# Nanobody edits against an SCP orthologue domain protein

The target is a bacterial SCP orthologue domain-containing protein from Actinomycetota.

Target sequence: MVRTAVRFTLEELAERAPGRSVEIRVPPHGAVQAIEGPRHTRGTPPNVVETDGETWLGLVTGRIAWDEAVADGRVRASGERADLGGHVPFGPRFTG

Starting nanobody, numbered sequentially: QVQLVESGGGMVQPGGSLRLSCAASGFTYDTSNESWVRRAPGKGPEWVSYIFLKIGYTIYADSVKGRFTISRDNAKNTLYLQMNSLKPEDTALYYCAREDKVNGRYLDYWGQGTQVTVSS

Backbone model:
């Protein structure tokens, strides 16, 4: 169930924000490339987001805030554009 | 005309149970997920439970794990929240919400809320 949910939500992110600028890894369950932006160029670091399944599902649902998870090390974000703020959580979103 | 209508709220003593319903009508779109969100007096919104419909995966806030159960009756297009072992801190206005894919875009829909009051 966790593997299926992680893979489903990774595929949903790639559909919602298509692109190859960021690789999102949630081992051992899966990985996708997503988010519009510059393609990798020689000599620049890749943009990688790595986290575990529980944290990933928390980010997607809004149980875990992106900035908190990066700050406390539950998410390892590497590269200048490795920022999923604005892409997680999925809706429905609170506006007030 | 799409609509979400919550029901099943009320007043209950600590330790009691309630079952909330969220009837959806007018939707012809591909639903991604549904959730229950609550707003306690004087507080901001708090996510309670979430379900990814296509895979049936459910997730809960830590404060309600083991006490609340989200479920769905697809034939009735109705979302449920079974609330057991209720505590005074569960007092809140409970909203159901969903995200549907509509013409390639993801749109949020919210109900009006149903009041749950847990007190002696």
């Amino acid at each position: 169930m966790v593997r299926t949910a992680v893979r489903f939500t990774l595929e949903e992110l790639a559909e919602r924000a298509p692109g190859r600028s960021v690789e999102i890894r949630v081992p051992p369950h899966g990985a996708v490339q997503a988010i519009e932006g510059p393609r990798h160029t020689r000599g620049t670091p890749p943009n990688v987001v790595e986290t575990d399944g529980e944290t990933w599902l928390g980010l997607v649902t809004g149980r875990i805030a992106w900035d908190e998870a990066v700050a406390d090390g539950r998410v390892r974000a590497s590269g200048e554009r490795a920022d999923l703020g604005g892409h997680v959580p999925f809706g429905p979103r609170f506006t007030g | 005309q799409v609509q979400l209508v919550e029901s099943g709220g009320g007043m209950v003593q600590p330790g009691g149970s309630l079952r909330l319903s969220c009837a959806a009508s007018g939707f012809t779109y591909d639903t991604s997920n549904e959730s229950w969100v609550r707003r306690a007096p004087g507080k901001g919104p708090e996510w309670v439970s979430y379900i990814f419909l296509k895979i049936g995966y459910t997730i809960y806030a830590d404060s309600v794990k083991g006490r609340f159960t989200i479920s769905r009756d697809n034939a009735k297009n109705t979302l449920y929240l079974q609330m057991n072992s209720l505590k005074p801190e569960d007092t809140a206005l409970y909203y159901c919400a969903r995200e549907d894919k509509v013409n390639g875009r993801y749109l949020d829909y919210w109900g009006q809320g149903t009041q749950v009051t847990v007190s002696s």

All structures and binding effects described here are computed predictions, not experimental measurements.

## 1. Positions 32, 55 and 99

This mutant has lysine in place of Ser32, asparagine in place of Ile55 and aspartate in place of Glu99. In the starting design, the initial baseline, Ser32 hydrogen-bonds to target Arg16, and Ile55 rests against target Ala5 and Phe8. Glu99 forms a salt bridge with target Arg16 and a hydrogen bond to the Gly91 backbone.

Under these edits, the interface is predicted to become far weaker. No reliable binding arrangement emerges, and the loss cannot be assigned to any one edit.

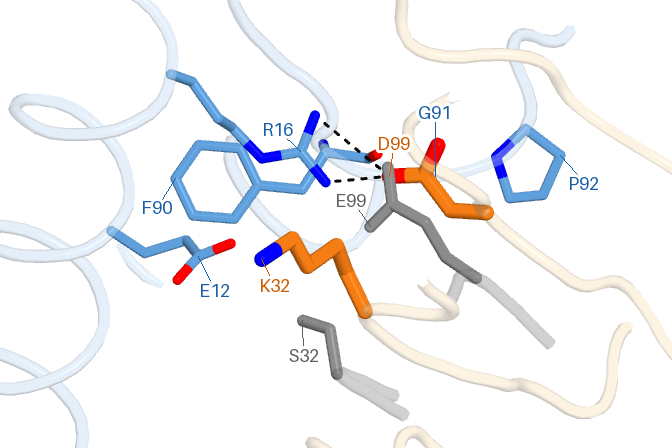
Aspartate in place of Glu99 and lysine in place of Ser32, with old side chains gray, new ones orange and target residues, including Arg16 and Gly91, blue. Each close-up shows one of several predicted models, with close polar atoms joined by dashes; a bond that most other predictions lack is treated as absent in the text.

## 2. Positions 33, 55 and 108

The edits are serine in place of Asn33, valine in place of Ile55 and glutamate in place of Asp108. Asn33 hydrogen-bonds to the target's Gly91 backbone, and Ile55 touches target Ala5 and Phe8. Asp108 lies against target Pro92 and hydrogen-bonds to the Arg93 backbone.

The three together: a much worse binder, as modelled. The nanobody has no dependable placement, so even conservative edits can be costly in combination.

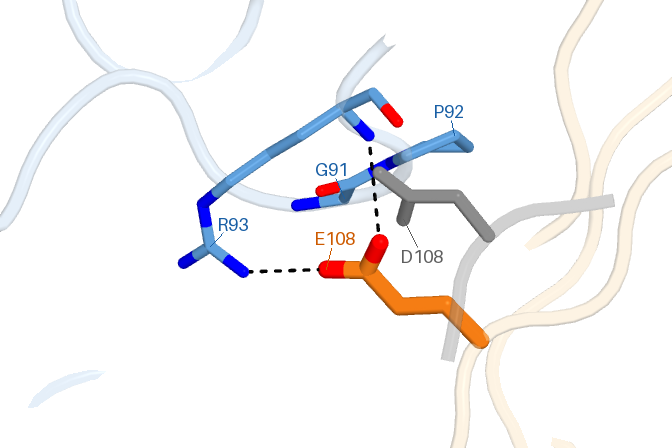
Glutamate in place of Asp108, with target Gly91, Pro92 and Arg93.

## 3. Position 108

This mutant puts valine in place of Asp108, the CDR3 residue touching target Pro92 and bonding to the Arg93 backbone.

With valine tried here, predicted binding rises, and the edit joins the baseline. Val108 sits against target Gly91 and Pro92. The Arg93 bond disappears, as does one from binder Tyr50 to target Gly91, while binder Trp47 gains contact with target Phe94. Nonpolar cover for this target loop probably outweighs the lost bonds.

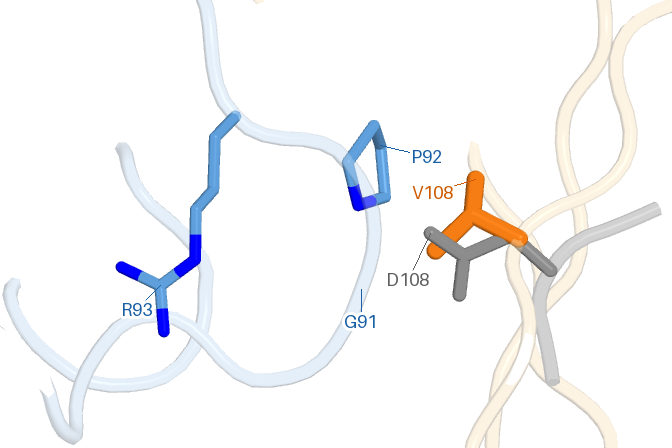
Valine in place of Asp108, with target Gly91, Pro92 and Arg93.

## 4. Position 52

The edit is isoleucine in place of Phe52, whose ring in CDR2 meets target Thr9, Val60 and Thr61.

The computed effect on the binder's hold: tighter, so the edit is carried forward. Ile52 contacts target Phe8 instead, and the salt bridge from binder Lys101 to target Glu15 is lost. A smaller, branched hydrophobe may fit these helices more easily, though the contacts alone do not explain the gain.

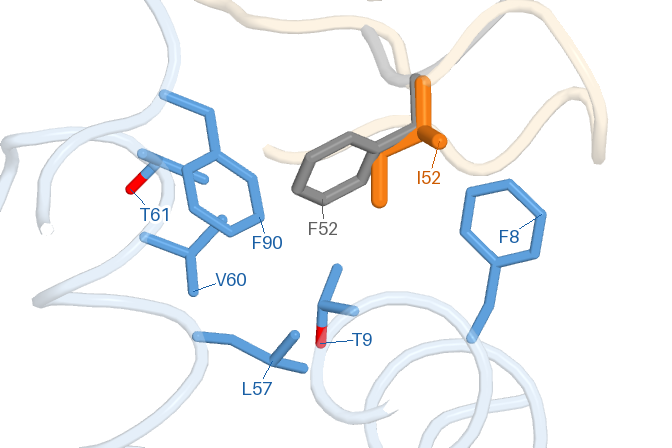
Isoleucine in place of Phe52, with target residues including Phe8, Thr9, Val60 and Thr61.

## 5. Position 55

Here CDR2 has phenylalanine in place of Ile55, which leans on the target helix at Ala5 and Phe8.

Carrying this edit, the nanobody is expected to bind far worse than the baseline. Phe55 keeps those partners and also reaches target Met1 and Thr4. Wider contact need not mean a better fit: the rigid ring may be too bulky here.

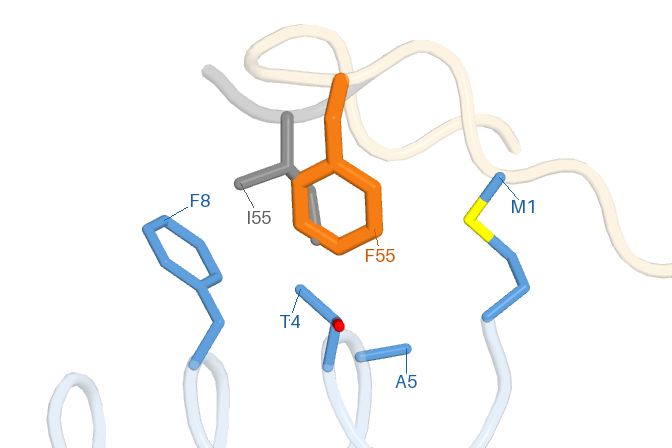
Phenylalanine in place of Ile55, with target Met1, Thr4, Ala5 and Phe8.

## 6. Position 33

This mutant has isoleucine in place of Asn33, a CDR1 residue that now only grazes target Arg16, Phe90, Gly91 and Pro92.

Under this edit, the modelled interface becomes much weaker. Ile33 settles against target Phe90, but neighbouring binder Ser32 loses its hydrogen bond to target Arg16. A branched nonpolar group may disturb the polar surroundings of that arginine and the loop backbone.

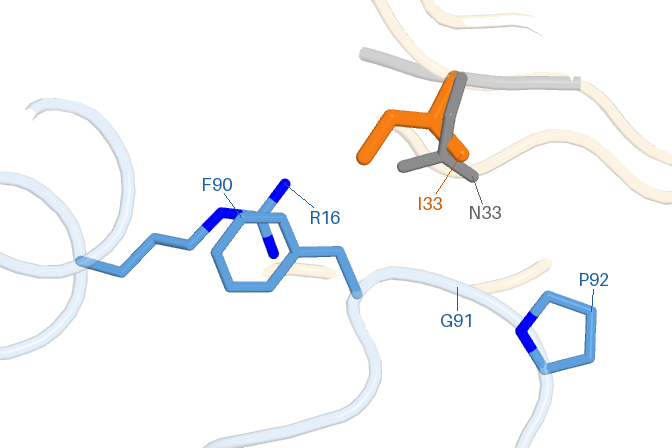
Isoleucine in place of Asn33, with target Arg16, Phe90, Gly91 and Pro92.

## 7. Positions 57, 59 and 106

The edits are phenylalanine in place of Tyr57, valine in place of Ile59 and glutamate in place of Tyr106. Tyr57 touches target Met1, Ala5 and Leu57, Ile59 meets target Thr61, and Tyr106 lies against target Arg16.

This combination: a far worse binder, by prediction. No trustworthy complex is obtained. Each edit trims or replaces a packing side chain, but their effects cannot be separated.

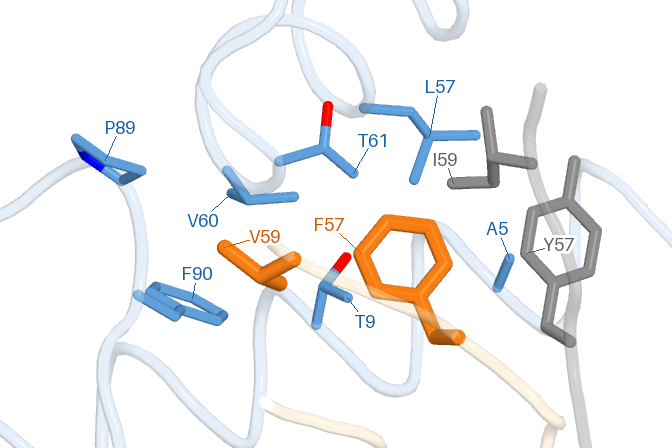
Phenylalanine in place of Tyr57 and valine in place of Ile59, with target residues including Ala5, Leu57 and Thr61.

## 8. Position 106

The only edit is glutamine in place of Tyr106, the CDR3 residue resting on target Arg16.

With glutamine tried here, binding drops sharply, per the model, and the nanobody's position becomes uncertain. An aromatic ring offers arginine a broad, electron-rich face, which a flexible amide probably cannot replace. Losing that ring may also have hurt mutant 7.

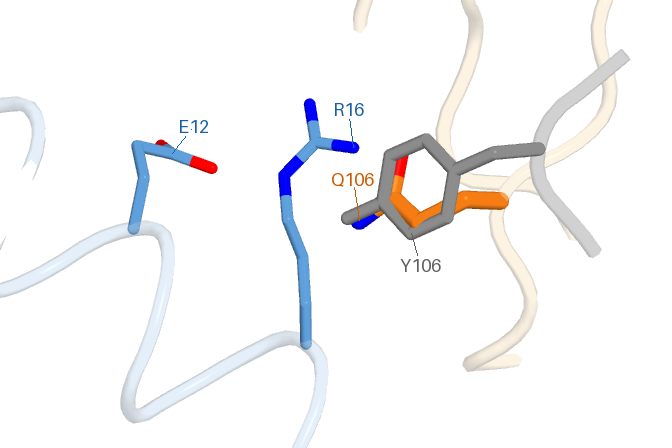
Glutamine in place of Tyr106, with target Glu12 and Arg16.

## 9. Position 50

This mutant puts threonine in place of Tyr50. In the baseline, this CDR2 tyrosine contacts target Thr61 and hydrogen-bonds to the Phe90 backbone.

The predicted effect on the binder's hold: much looser. Thr50 still touches Thr61 but lacks the hydrogen bond, and binder Glu99 also loses contact with Phe90. Gains elsewhere, including the restored salt bridge from binder Lys101, do not compensate. Threonine is probably too short to reach the target loop.

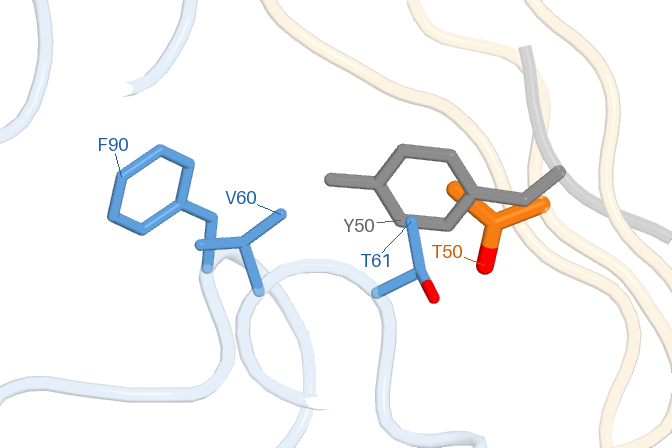
Threonine in place of Tyr50, with target Val60, Thr61 and Phe90.

## 10. Position 57

The edit is methionine in place of Tyr57, the CDR2 residue covering target Met1, Ala5 and Leu57.

Methionine here: a worse binder, as computed. The nanobody docks differently, with Met57 against target Thr9, Val60 and Thr61. The tyrosine may help set the binder's orientation in a way that a flexible chain cannot.

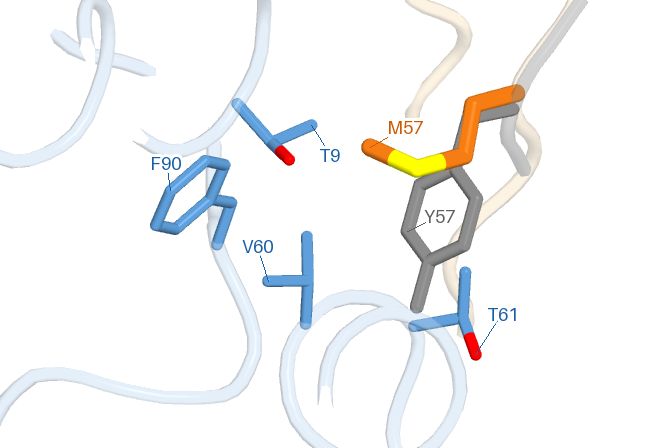
Methionine in place of Tyr57, with target Thr9, Val60, Thr61 and Phe90, the old binder overlaid on the new pose.

## 11. Position 57

This mutant has leucine in place of Tyr57, whose target partners are again Met1, Ala5 and Leu57.

Carrying leucine, the nanobody is predicted to bind worse than the baseline. It shifts here too, and the new leucine touches target Thr61. Taken with methionine, this suggests that hydrophobicity alone does not substitute for tyrosine.

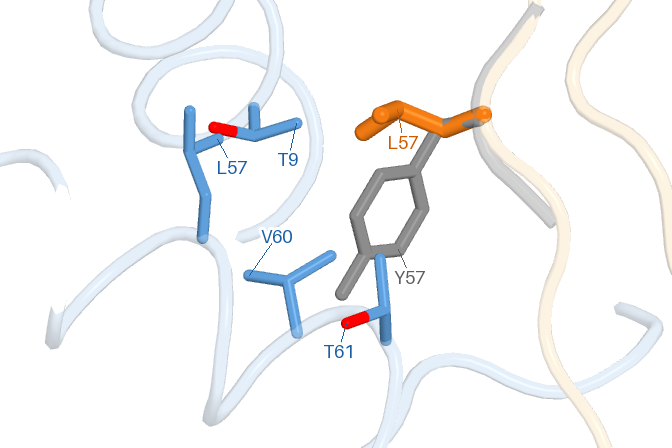
Leucine in place of Tyr57, with target Thr9, Leu57, Val60 and Thr61, the old binder overlaid on the new pose.

## 12. Positions 35, 50 and 57

The edits are alanine in place of Ser35, lysine in place of Tyr50 and arginine in place of Tyr57. Ser35, in CDR1, just brushes target Pro92. Tyr50 engages target Thr61 and the Phe90 backbone, while Tyr57 meets target Met1, Ala5 and Leu57.

Under these edits, the interface is expected to become far weaker. No convincing arrangement is found. Putting positive charges against largely uncharged surfaces is a plausible cause, though no edit is isolated.

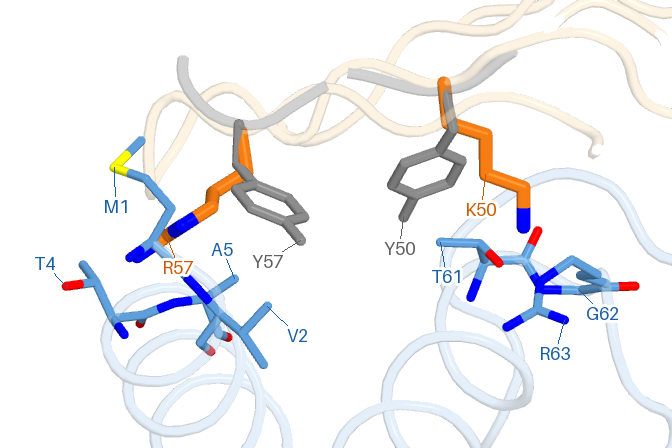
Arginine in place of Tyr57 and lysine in place of Tyr50, overlaid on the earlier design's pose, with target residues including Met1, Ala5, Thr61 and Arg63.

## 13. Position 32

Here CDR1 has tyrosine in place of Ser32, which hydrogen-bonds to target Arg16.

Tyrosine at this site: a much worse binder, as modelled. Tyr32 only skims target Glu12, Glu15 and Arg16, and the hydrogen bond is gone, although binder Lys101 regains its salt bridge to Glu15. The large ring may be hard to accommodate beside this charged helix face.

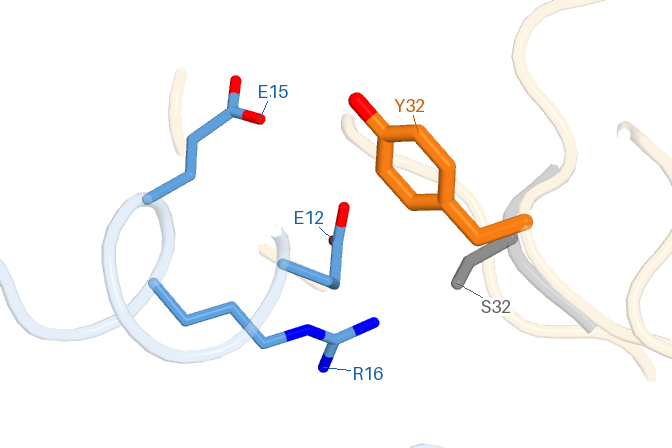
Tyrosine in place of Ser32, with target Glu12, Glu15 and Arg16.

## 14. Position 99

This mutant puts arginine in place of Glu99. The CDR3 glutamate pairs with target Arg16, lies against target Phe90 and Gly91, and hydrogen-bonds to the Gly91 backbone.

With the charge reversed, predicted binding drops steeply. The nanobody cannot be placed reliably. The likely reason is that attraction to Arg16 turns into repulsion. The shorter aspartate in mutant 1 hints that reach matters too, but it comes with other edits.

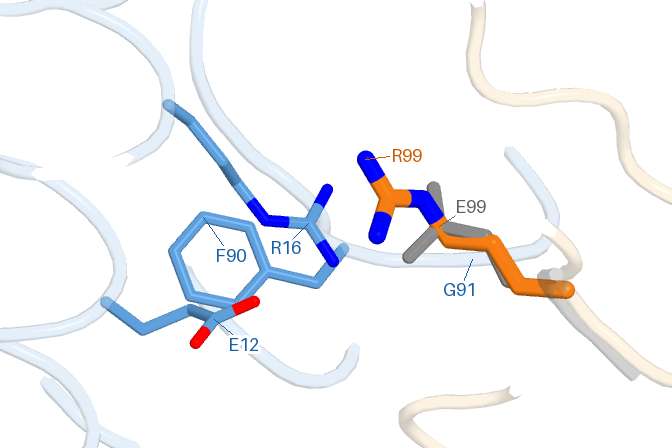
Arginine in place of Glu99, overlaid on the earlier design's pose, with target Glu12, Arg16, Phe90 and Gly91.

## 15. Positions 32, 53 and 105

The edits are leucine in place of Ser32, valine in place of Leu53 and lysine in place of Arg105. Ser32 hydrogen-bonds to target Arg16, while Leu53 in CDR2 and Arg105 in CDR3 have no consistent target partners.

The computed effect on the binder's hold: tighter, and all three edits enter the baseline. Leu32 only grazes target Glu12 and Arg16, and Val53 and Lys105 make no lasting contact. Binder Ile59 gains target Arg63 and binder Lys101 pairs with target Glu15 again, while binder Glu99 loses target Phe90. The serine's hydrogen bond appears dispensable, but the contacts do not clearly explain the gain, and no single edit can be credited.

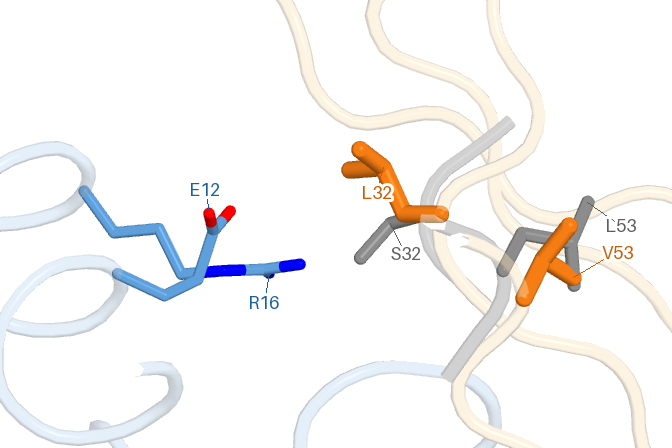
Leucine in place of Ser32 and valine in place of Leu53, with target Glu12 and Arg16.

## 16. Position 50

The edit is phenylalanine in place of Tyr50, which touches target Thr61 and hydrogen-bonds to the Phe90 backbone.

Carrying this edit, the nanobody is predicted to bind worse than the baseline. Phe50 contacts Thr61 and Phe90 without the hydrogen bond, and binder Ser35 now rests on target Pro92. The loss is smaller than with threonine, suggesting that both the ring and its hydroxyl contribute.

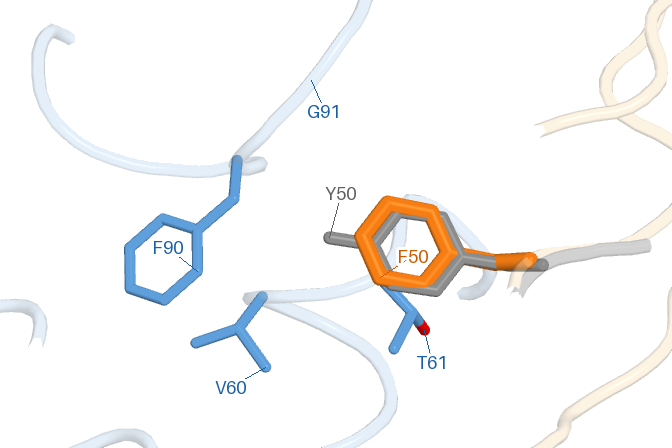
Phenylalanine in place of Tyr50, with target Val60, Thr61, Phe90 and Gly91.

## What the predictions favor

The best design is mutant 15, predicted to bind far better than the start. It carries Leu32, Ile52, Val53, Lys105 and Val108, and its interface is modelled with confidence.

Final sequence: QVQLVESGGGMVQPGGSLRLSCAASGFTYDTLNESWVRRAPGKGPEWVSYIIVKIGYTIYADSVKGRFTISRDNAKNTLYLQMNSLKPEDTALYYCAREDKVNGKYLVYWGQGTQVTVSS

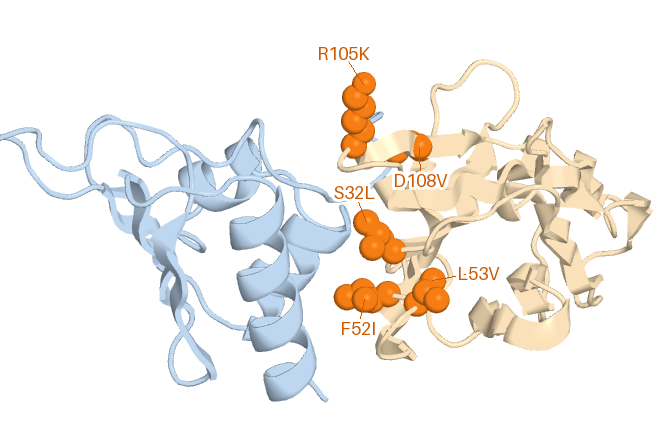
The whole final complex, with the target pale blue, the binder pale orange and side chains that differ from the start as orange spheres.

Around target Arg16, the predictions favor glutamate at binder position 99 for the salt bridge and tyrosine at 106 for packing. Along the target loop from Phe90 to Phe94, they favor backbone hydrogen bonds from binder Tyr50 and Glu99, plus a small hydrophobe, valine, at 108. Binder Val37, Pro45, Trp47, Ala97 and Trp110 also cover this loop but are untested. Against the target's Ala5, Phe8 and Leu57, the preferred binder residues are isoleucine at 52 and 55 and tyrosine at 57.

The predictions disfavor aromatic bulk at binder positions 32 and 55, isoleucine at 33, positive charge at 99, and the replacements tried for Tyr50, Tyr57 and Tyr106. The salt bridge from binder Lys101 to target Glu15 appears in better and worse mutants alike, so it is a poor guide. Overall, this target seems to reward well-sized nonpolar side chains around an intact core of glutamate and tyrosines.